# Mutating a minibinder against a Neptuniibacter SH3b domain-containing protein

The target is an SH3b domain-containing protein from Neptuniibacter, or possibly one domain of it.

Target sequence: MAVDFYMVMVDSLNVRQGPSHSGHIITKAPQHQLVLETRREGDWSEIFYLDSHKANVKGWVYNRYIQPQTLTPDTVAESVFAINVSAAQPVCEGRSMITGGSLCYLDVTFAVQSKTGQQTDVQVNCWADFVVPGRDSVTPVQATMTKRYRLTPEGASDTMRLKAGLKQLLDSTTLNVAYYNCAAGQ

Starting binder sequence: MSAREEMLLEDLEAYANLLSQLSNLIEYYSKRDSPVARRGKESAEDLYEYALEEYERVKRELAQ

The two are predicted to dock like this:
Amino acid sequence: MAVDFYMVMVDSLNVRQGPSHSGHIITKAPQHQLVLETRREGDWSEIFYLDSHKANVKGWVYNRYIQPQTLTPDTVAESVFAINVSAAQPVCEGRSMITGGSLCYLDVTFAVQSKTGQQTDVQVNCWADFVVPGRDSVTPVQATMTKRYRLTPEGASDTMRLKAGLKQLLDSTTLNVAYYNCAAGQ
Amino acid sequence: MSAREEMLLEDLEAYANLLSQLSNLIEYYSKRDSPVARRGKESAEDLYEYALEEYERVKRELAQ
């Protein structure tokens, strides 16, 4: 059995008895839950994890909503930056003149500081994955933005507007953000 | 070597590999300060405890 770690990227992922959308839902895995993939059948993965009560959960998920947790031990460096990230609710305000899809954004706010006080500059990369509710077969659309900031003793903070066009968003204005974050580096 | 022993040895190796990778993930998440890393660390620690218990169980069965 190959040991493959994945992370749940969507809010409240259905875990089912079988590898199909008609499979009985056993439970729902929370966003950012670490899971083991024990078997793969096409677009479906059998996963194993311990829930918040340490109970064993084994079942099938649509694997487009899990992402590999890749670890490269020799390239993992301790960050010299501390960063806190939050986001507003997503907004869809129009349609693309080119594609006809919905134009949506997420405002992501960060506050970043140097842990040592020595760094005077920081590069912040923020990203978000957008998912249309009820469309489990749709690959998330990623929006990303990178900016550099000068650090004062109080650090730096900003709000980045992460924009995406969603070709598959029907007439509904409801939008899920499966994942968002910001990373700080040199 | 019996089929039972072969299966237990395969399980033992699988749990040992799992423990090693979970140790690396726990270290990885420990170096980060975010809700994602906090959730990941907690999940990895729970899996580590589970895998260690299973590893020790398999060892006891092989000793019998």

All structures and outcomes here are computed predictions, not measurements.

## Variant 1

Q: Weaker or stronger: the binder with glutamine 21 to phenylalanine and tyrosine 28 to leucine?

A: Weaker, by prediction. On the binder's first helix, Gln21 originally rests against target Val3 and Phe5, and Tyr28 against target Leu71 and Val76. The variant cannot be placed reliably, so neither mutation can be singled out. The starting design remains the parent sequence.

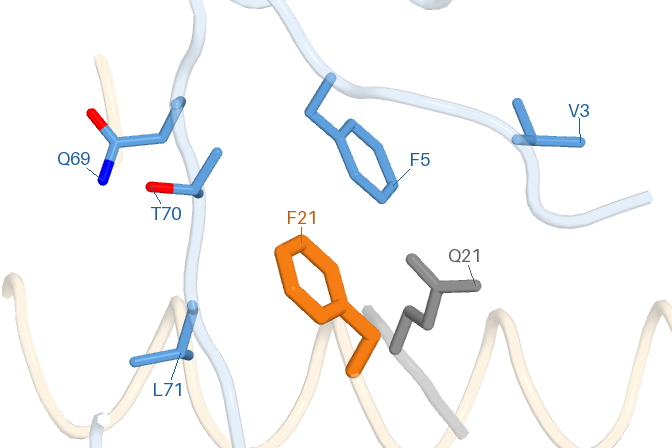
Glutamine 21 to phenylalanine, with the old side chain gray, the new one orange, and target residues including Val3, Phe5 and Leu71 blue. Each close-up shows one of several predicted models, with close polar atoms joined by dashes; the text follows the consensus of the predictions, so the two can differ.

## Variant 2

Q: Does changing aspartate 33 to arginine and tyrosine 50 to proline make a better binder than the parent sequence?

A: No, a far poorer one is predicted. Binder Asp33, in the loop, only grazes target Ile83, while Tyr50, on the second helix, meets target Phe48. No dependable pose emerges, but proline plausibly disrupts the helix as well as removing an aromatic contact.

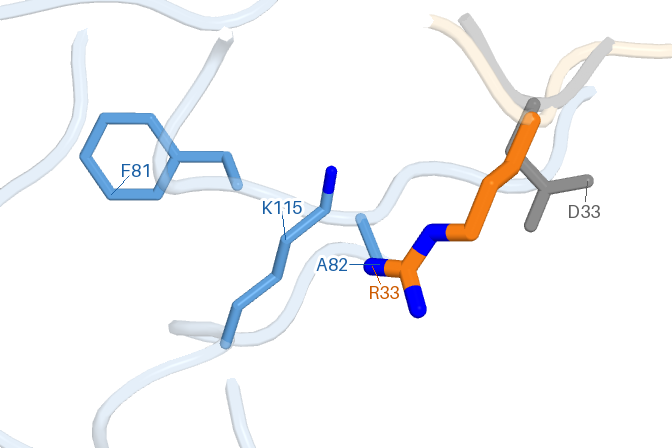
Aspartate 33 to arginine, overlaid on the parent pose near target Phe81, Ala82 and Lys115.

## Variant 3

Q: Do tyrosine 29 to methionine and arginine 32 to leucine improve or worsen binding?

A: They worsen predicted binding and leave the pose uncertain. Binder Tyr29 lies against target Met7 and hydrogen-bonds to Gln69, whereas binder Arg32 hardly reaches the target. Losing the tyrosine's ring and hydroxyl may be the greater cost.

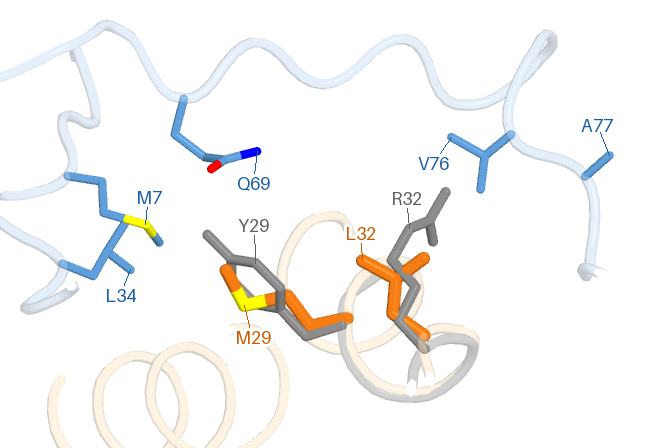
Tyrosine 29 to methionine and arginine 32 to leucine, overlaid on the parent pose near target Met7, Gln69 and Val76.

## Variant 4

Q: Do valine 36 to phenylalanine and glycine 40 to alanine affect binding at all?

A: Yes, they are predicted to weaken it. Binder Val36 contacts target Met7, His32 and Tyr179, with binder Gly40 close by. Both mutations add bulk, so crowding is possible, but there is no trustworthy pose to confirm it.

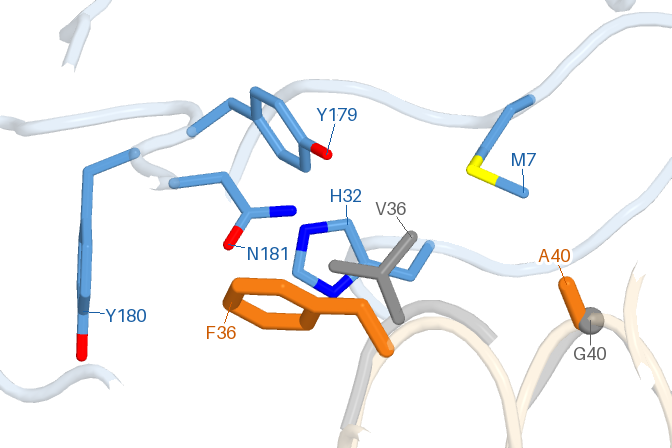
Valine 36 to phenylalanine and glycine 40 to alanine, overlaid on the parent pose near target Met7, His32 and Tyr179.

## Variant 5

Q: Would lysine 31 to methionine and serine 43 to asparagine compromise the binder's hold?

A: Unlikely; the modelled hold stays about the same. Like serine, binder Asn43 hydrogen-bonds to target Gln33, and it adds a bond to the target's Leu34 backbone. Binder position 31 remains peripheral. Contacts lost elsewhere may offset the gain, and neither mutation is kept.

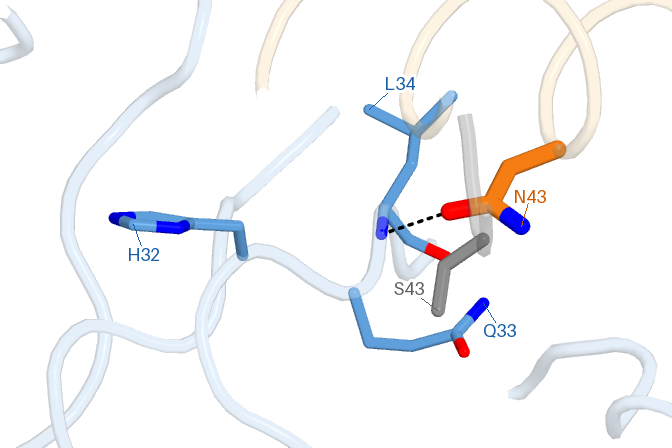
Serine 43 to asparagine, beside target His32, Gln33 and Leu34.

## Variant 6

Q: Weaker or stronger: the binder with asparagine 17 to valine and leucine 18 to methionine?

A: Stronger, by prediction. Binder Asn17 has no stable partner, but Val17 reaches target Val3. Binder Met18 keeps leucine's contacts with target Val3 and Leu36, though not Phe5 in this model. Better coverage of the nonpolar Val3 may explain the gain. Both mutations enter the parent sequence.

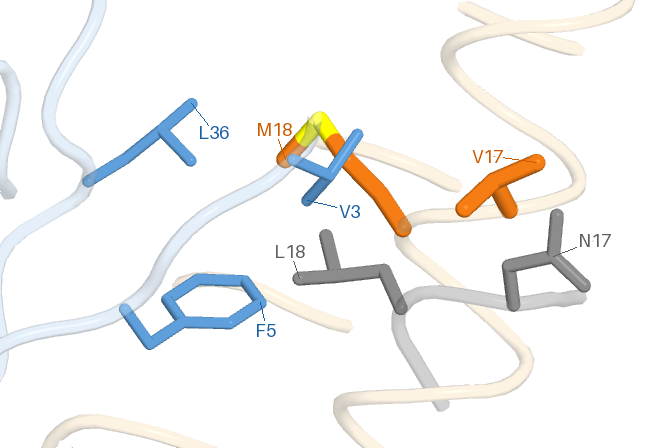
Leucine 18 to methionine and asparagine 17 to valine, beside target Val3, Phe5 and Leu36.

## Variant 7

Q: Is the version with leucine 22 to lysine and alanine 44 to valine a better binder than the parent sequence?

A: No, it is predicted to be far poorer, with no reliable pose. Binder Leu22 sits on target Phe5, where lysine would probably bury a charge. Binder Ala44 just brushes target Leu34, and the branched valine may suit that space, and the helix, less well.

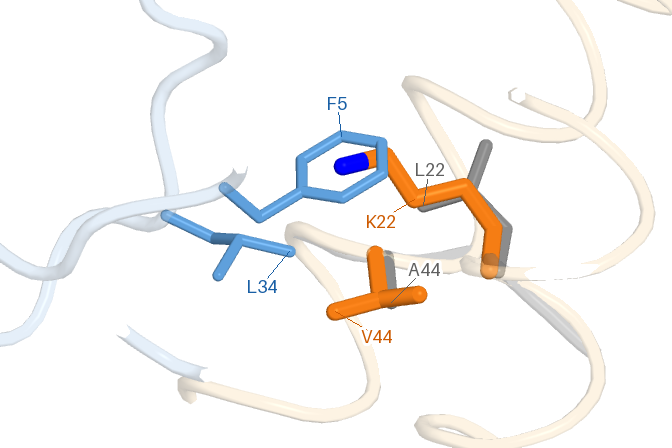
Leucine 22 to lysine and alanine 44 to valine, overlaid on the parent pose near target Phe5 and Leu34.

## Variant 8

Q: Do asparagine 24 to arginine and valine 36 to arginine improve or worsen binding?

A: They improve predicted binding. Where binder Asn24 only skims target Leu71, Arg24 lies against Leu71 and Tyr179 and forms a salt bridge with target Asp129. Binder Arg36 keeps valine's contacts with target Met7 and His32 and adds a hydrogen bond to Gln69. Arginine's long stem and charged tip could help at either position. Both mutations are carried forward.

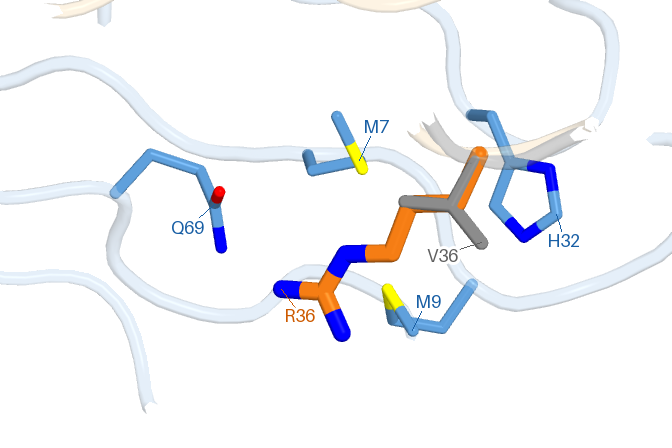
Valine 36 to arginine, with the old binder overlaid on the new pose near target Met7, His32 and Gln69.

## Variant 9

Q: Do arginine 32 to tryptophan and tyrosine 55 to phenylalanine do anything to binding?

A: Not really; the prediction is neutral. Neither side chain at binder position 32 engages the target steadily. Binder Phe55 loses tyrosine's hydrogen bond to the target's Ser137 backbone and its contact with Val138, and the pose moves. Those contacts appear dispensable, and the parent sequence stands.

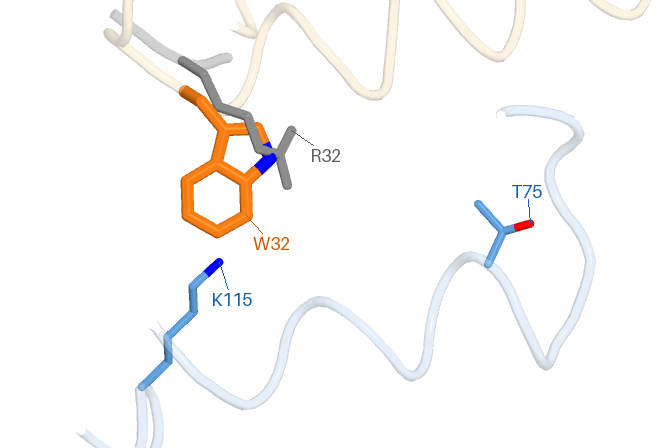
Arginine 32 to tryptophan, with target Thr75 and Lys115.

## Variant 10

Q: Would arginine 39 to tyrosine and tyrosine 50 to alanine compromise the hold?

A: Yes, severely, according to the prediction. Binder Tyr39 still meets target Pro30 and His32 but lacks arginine's hydrogen bond to the Gln31 backbone. Binder Ala50 gives up tyrosine's packing against target Phe48 and scarcely reaches Leu50. The binder shifts, and both losses may contribute.

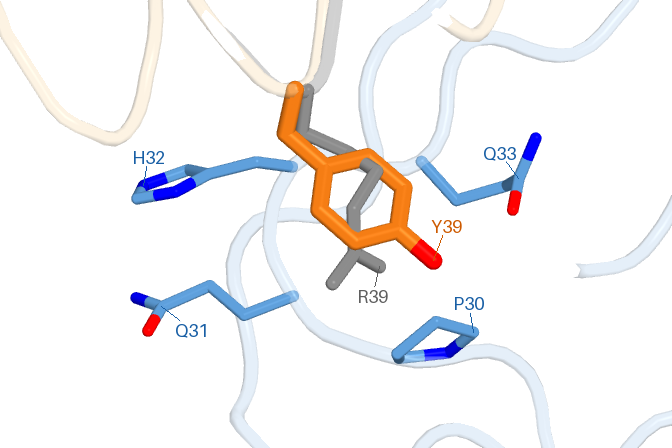
Arginine 39 to tyrosine, with the old binder overlaid on the new pose near target Pro30, Gln31 and His32.

## Variant 11

Q: Weaker or stronger: the binder with leucine 47 to alanine and lysine 59 to glutamate?

A: Much weaker, by prediction. Binder Leu47 covers target Phe5, Leu34 and Phe48, a hydrophobic patch that alanine is too short to fill. This is the likelier cause, although binder Glu59 also loses lysine's hydrogen bond to the target's Arg135 backbone, and the pose changes.

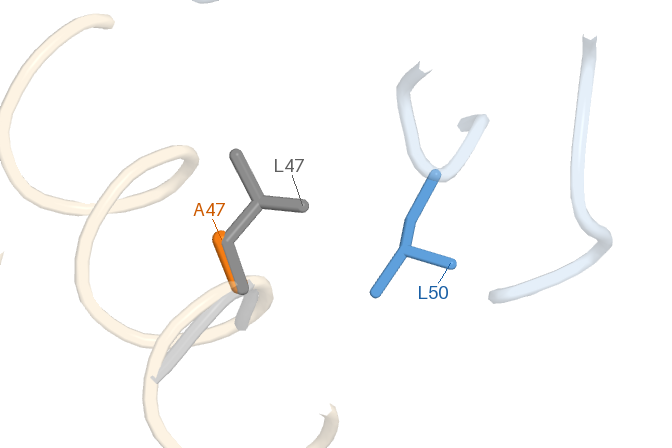
Leucine 47 to alanine, with the old binder overlaid on the new pose near target Leu50.

## Variant 12

Q: Does changing alanine 44 to leucine and aspartate 46 to serine make a better binder than the parent sequence?

A: No, a far poorer one is predicted. Binder Ala44 lies near target Leu34, and binder Asp46 against target Leu50 and Lys54. A bulky leucine might wedge the surfaces apart, but the variant's placement is too uncertain to tell.

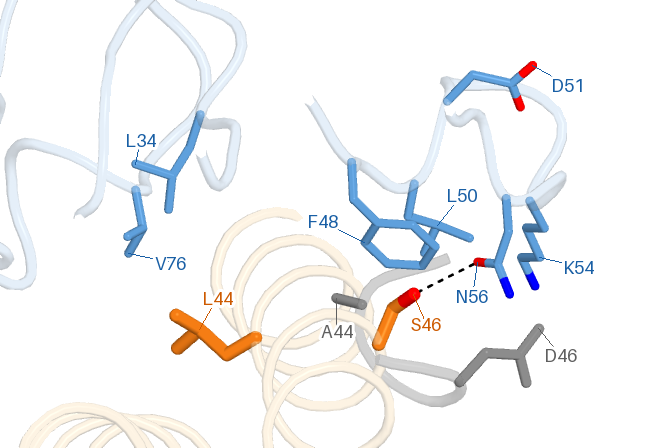
Aspartate 46 to serine and alanine 44 to leucine, with target Leu34, Phe48, Leu50 and Lys54.

## Variant 13

Q: Do valine 17 to glutamate and glutamine 21 to lysine improve or worsen binding?

A: They improve computed binding. Binder Glu17 preserves the contact with target Val3. Binder Lys21 drops glutamine's contact with target Leu71, keeps Val3 and Phe5, and hydrogen-bonds to the Val3 backbone. Opposite charges one turn apart may also steady the helix. Both mutations join the parent sequence.

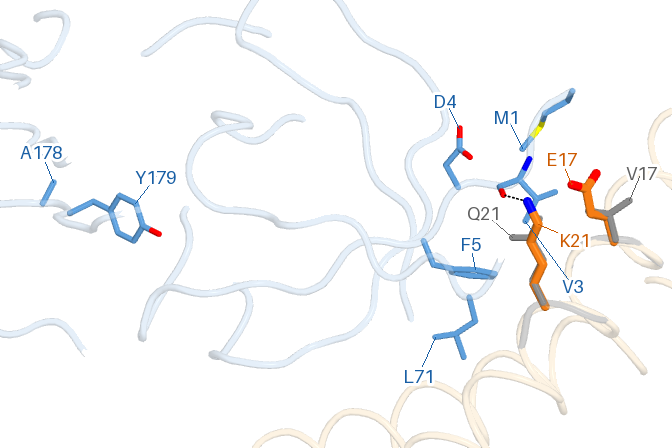
Glutamine 21 to lysine and valine 17 to glutamate, with target Val3, Asp4, Phe5 and Leu71.

## Variant 14

Q: Do lysine 21 to glutamine and arginine 39 to tyrosine affect binding at all?

A: Yes, they weaken predicted binding. Binder Gln21 matches lysine's contacts here, including the backbone hydrogen bond. Binder Tyr39 gains target Gln33 but again forfeits the bond to the Gln31 backbone, and the pose moves. That points toward position 39 without isolating it.

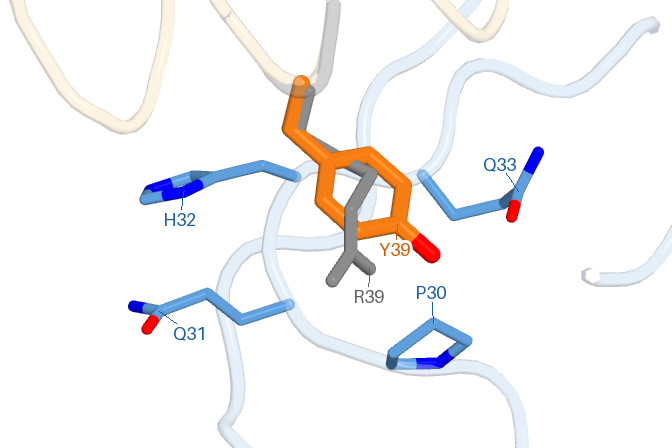
Arginine 39 to tyrosine, beside target Pro30, Gln31, His32 and Gln33.

## Variant 15

Q: Would glutamate 17 to aspartate and methionine 18 to isoleucine compromise the hold?

A: Yes, the modelled hold loosens. Binder Asp17 only grazes target Val3, while binder Ile18 keeps Val3 but loses methionine's contacts with target Phe5 and Leu36. Both replacements are shorter, which suggests that reach matters here.

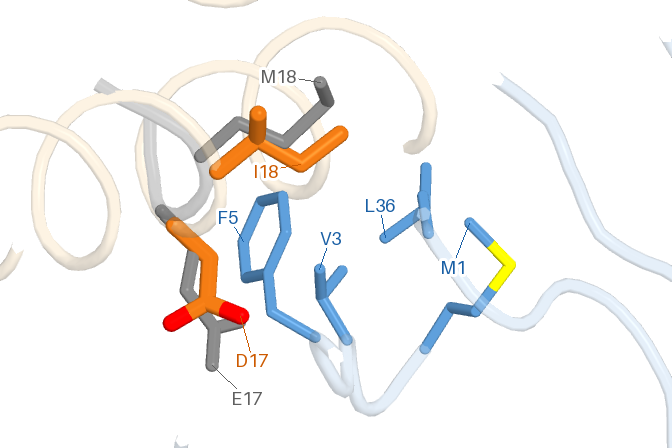
Methionine 18 to isoleucine and glutamate 17 to aspartate, with the old binder overlaid on the new pose near target Val3, Phe5 and Leu36.

## Variant 16

Q: Weaker or stronger: the binder with lysine 21 to isoleucine and aspartate 46 to serine?

A: Weaker, by prediction. Binder Ile21 still touches target Val3 and Phe5, but its side chain cannot donate a hydrogen bond. Binder Ser46 settles against target Leu50 yet removes a negative charge near target Lys54. Either loss could matter.

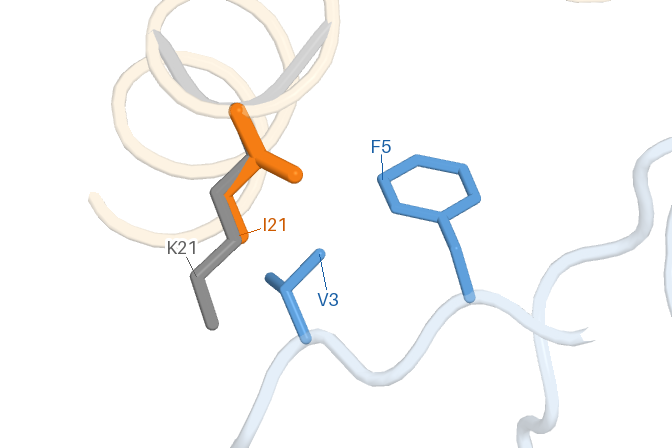
Lysine 21 to isoleucine, with the old binder overlaid on the new pose near target Val3 and Phe5.

## What the target wants from a binder

The best design is variant 13, with a confidently modelled interface and far better predicted binding than the start. It carries the new residues Glu17, Met18, Lys21, Arg24 and Arg36.

Final sequence: MSAREEMLLEDLEAYAEMLSKLSRLIEYYSKRDSPRARRGKESAEDLYEYALEEYERVKRELAQ

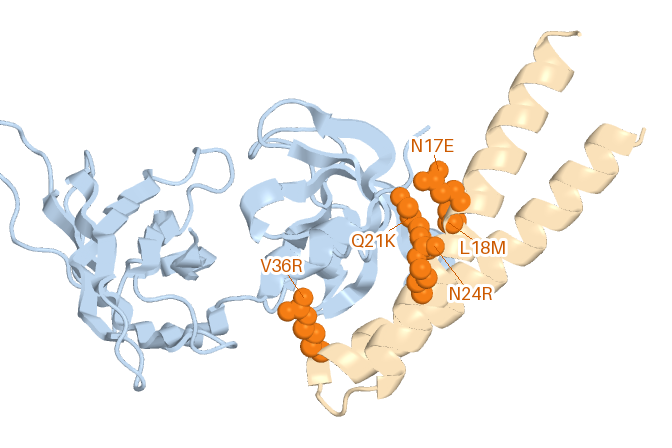
The final complex, with the target pale blue, the binder pale orange and the side chains that differ from the start as orange spheres.

The predictions favor a hydrophobic center. Binder Met18, Leu22, Leu25 and Leu47 surround target Phe5, while binder Tyr28 covers target Leu71 and binder Tyr50 covers target Phe48 and Leu50. Beside target Val3, they favor enough reach at binder position 17 and a long hydrogen-bond donor at 21.

Around this center, the favored design adds polar links: binder Tyr29 and Arg36 to target Gln69, binder Arg39 to the target's Gln31 backbone, binder Ser43 to target Gln33, and binder Glu49 to target Lys54. Binder Arg24 is less certain, since its contacts do not persist in the final model.

Because the mutations come in pairs, individual roles remain inferences. Still, the predictions argue against shortening binder residues 18, 47 or 50, placing a charge at 22, adding bulk at 40 or 44, using tyrosine at 39, or putting proline in the second helix.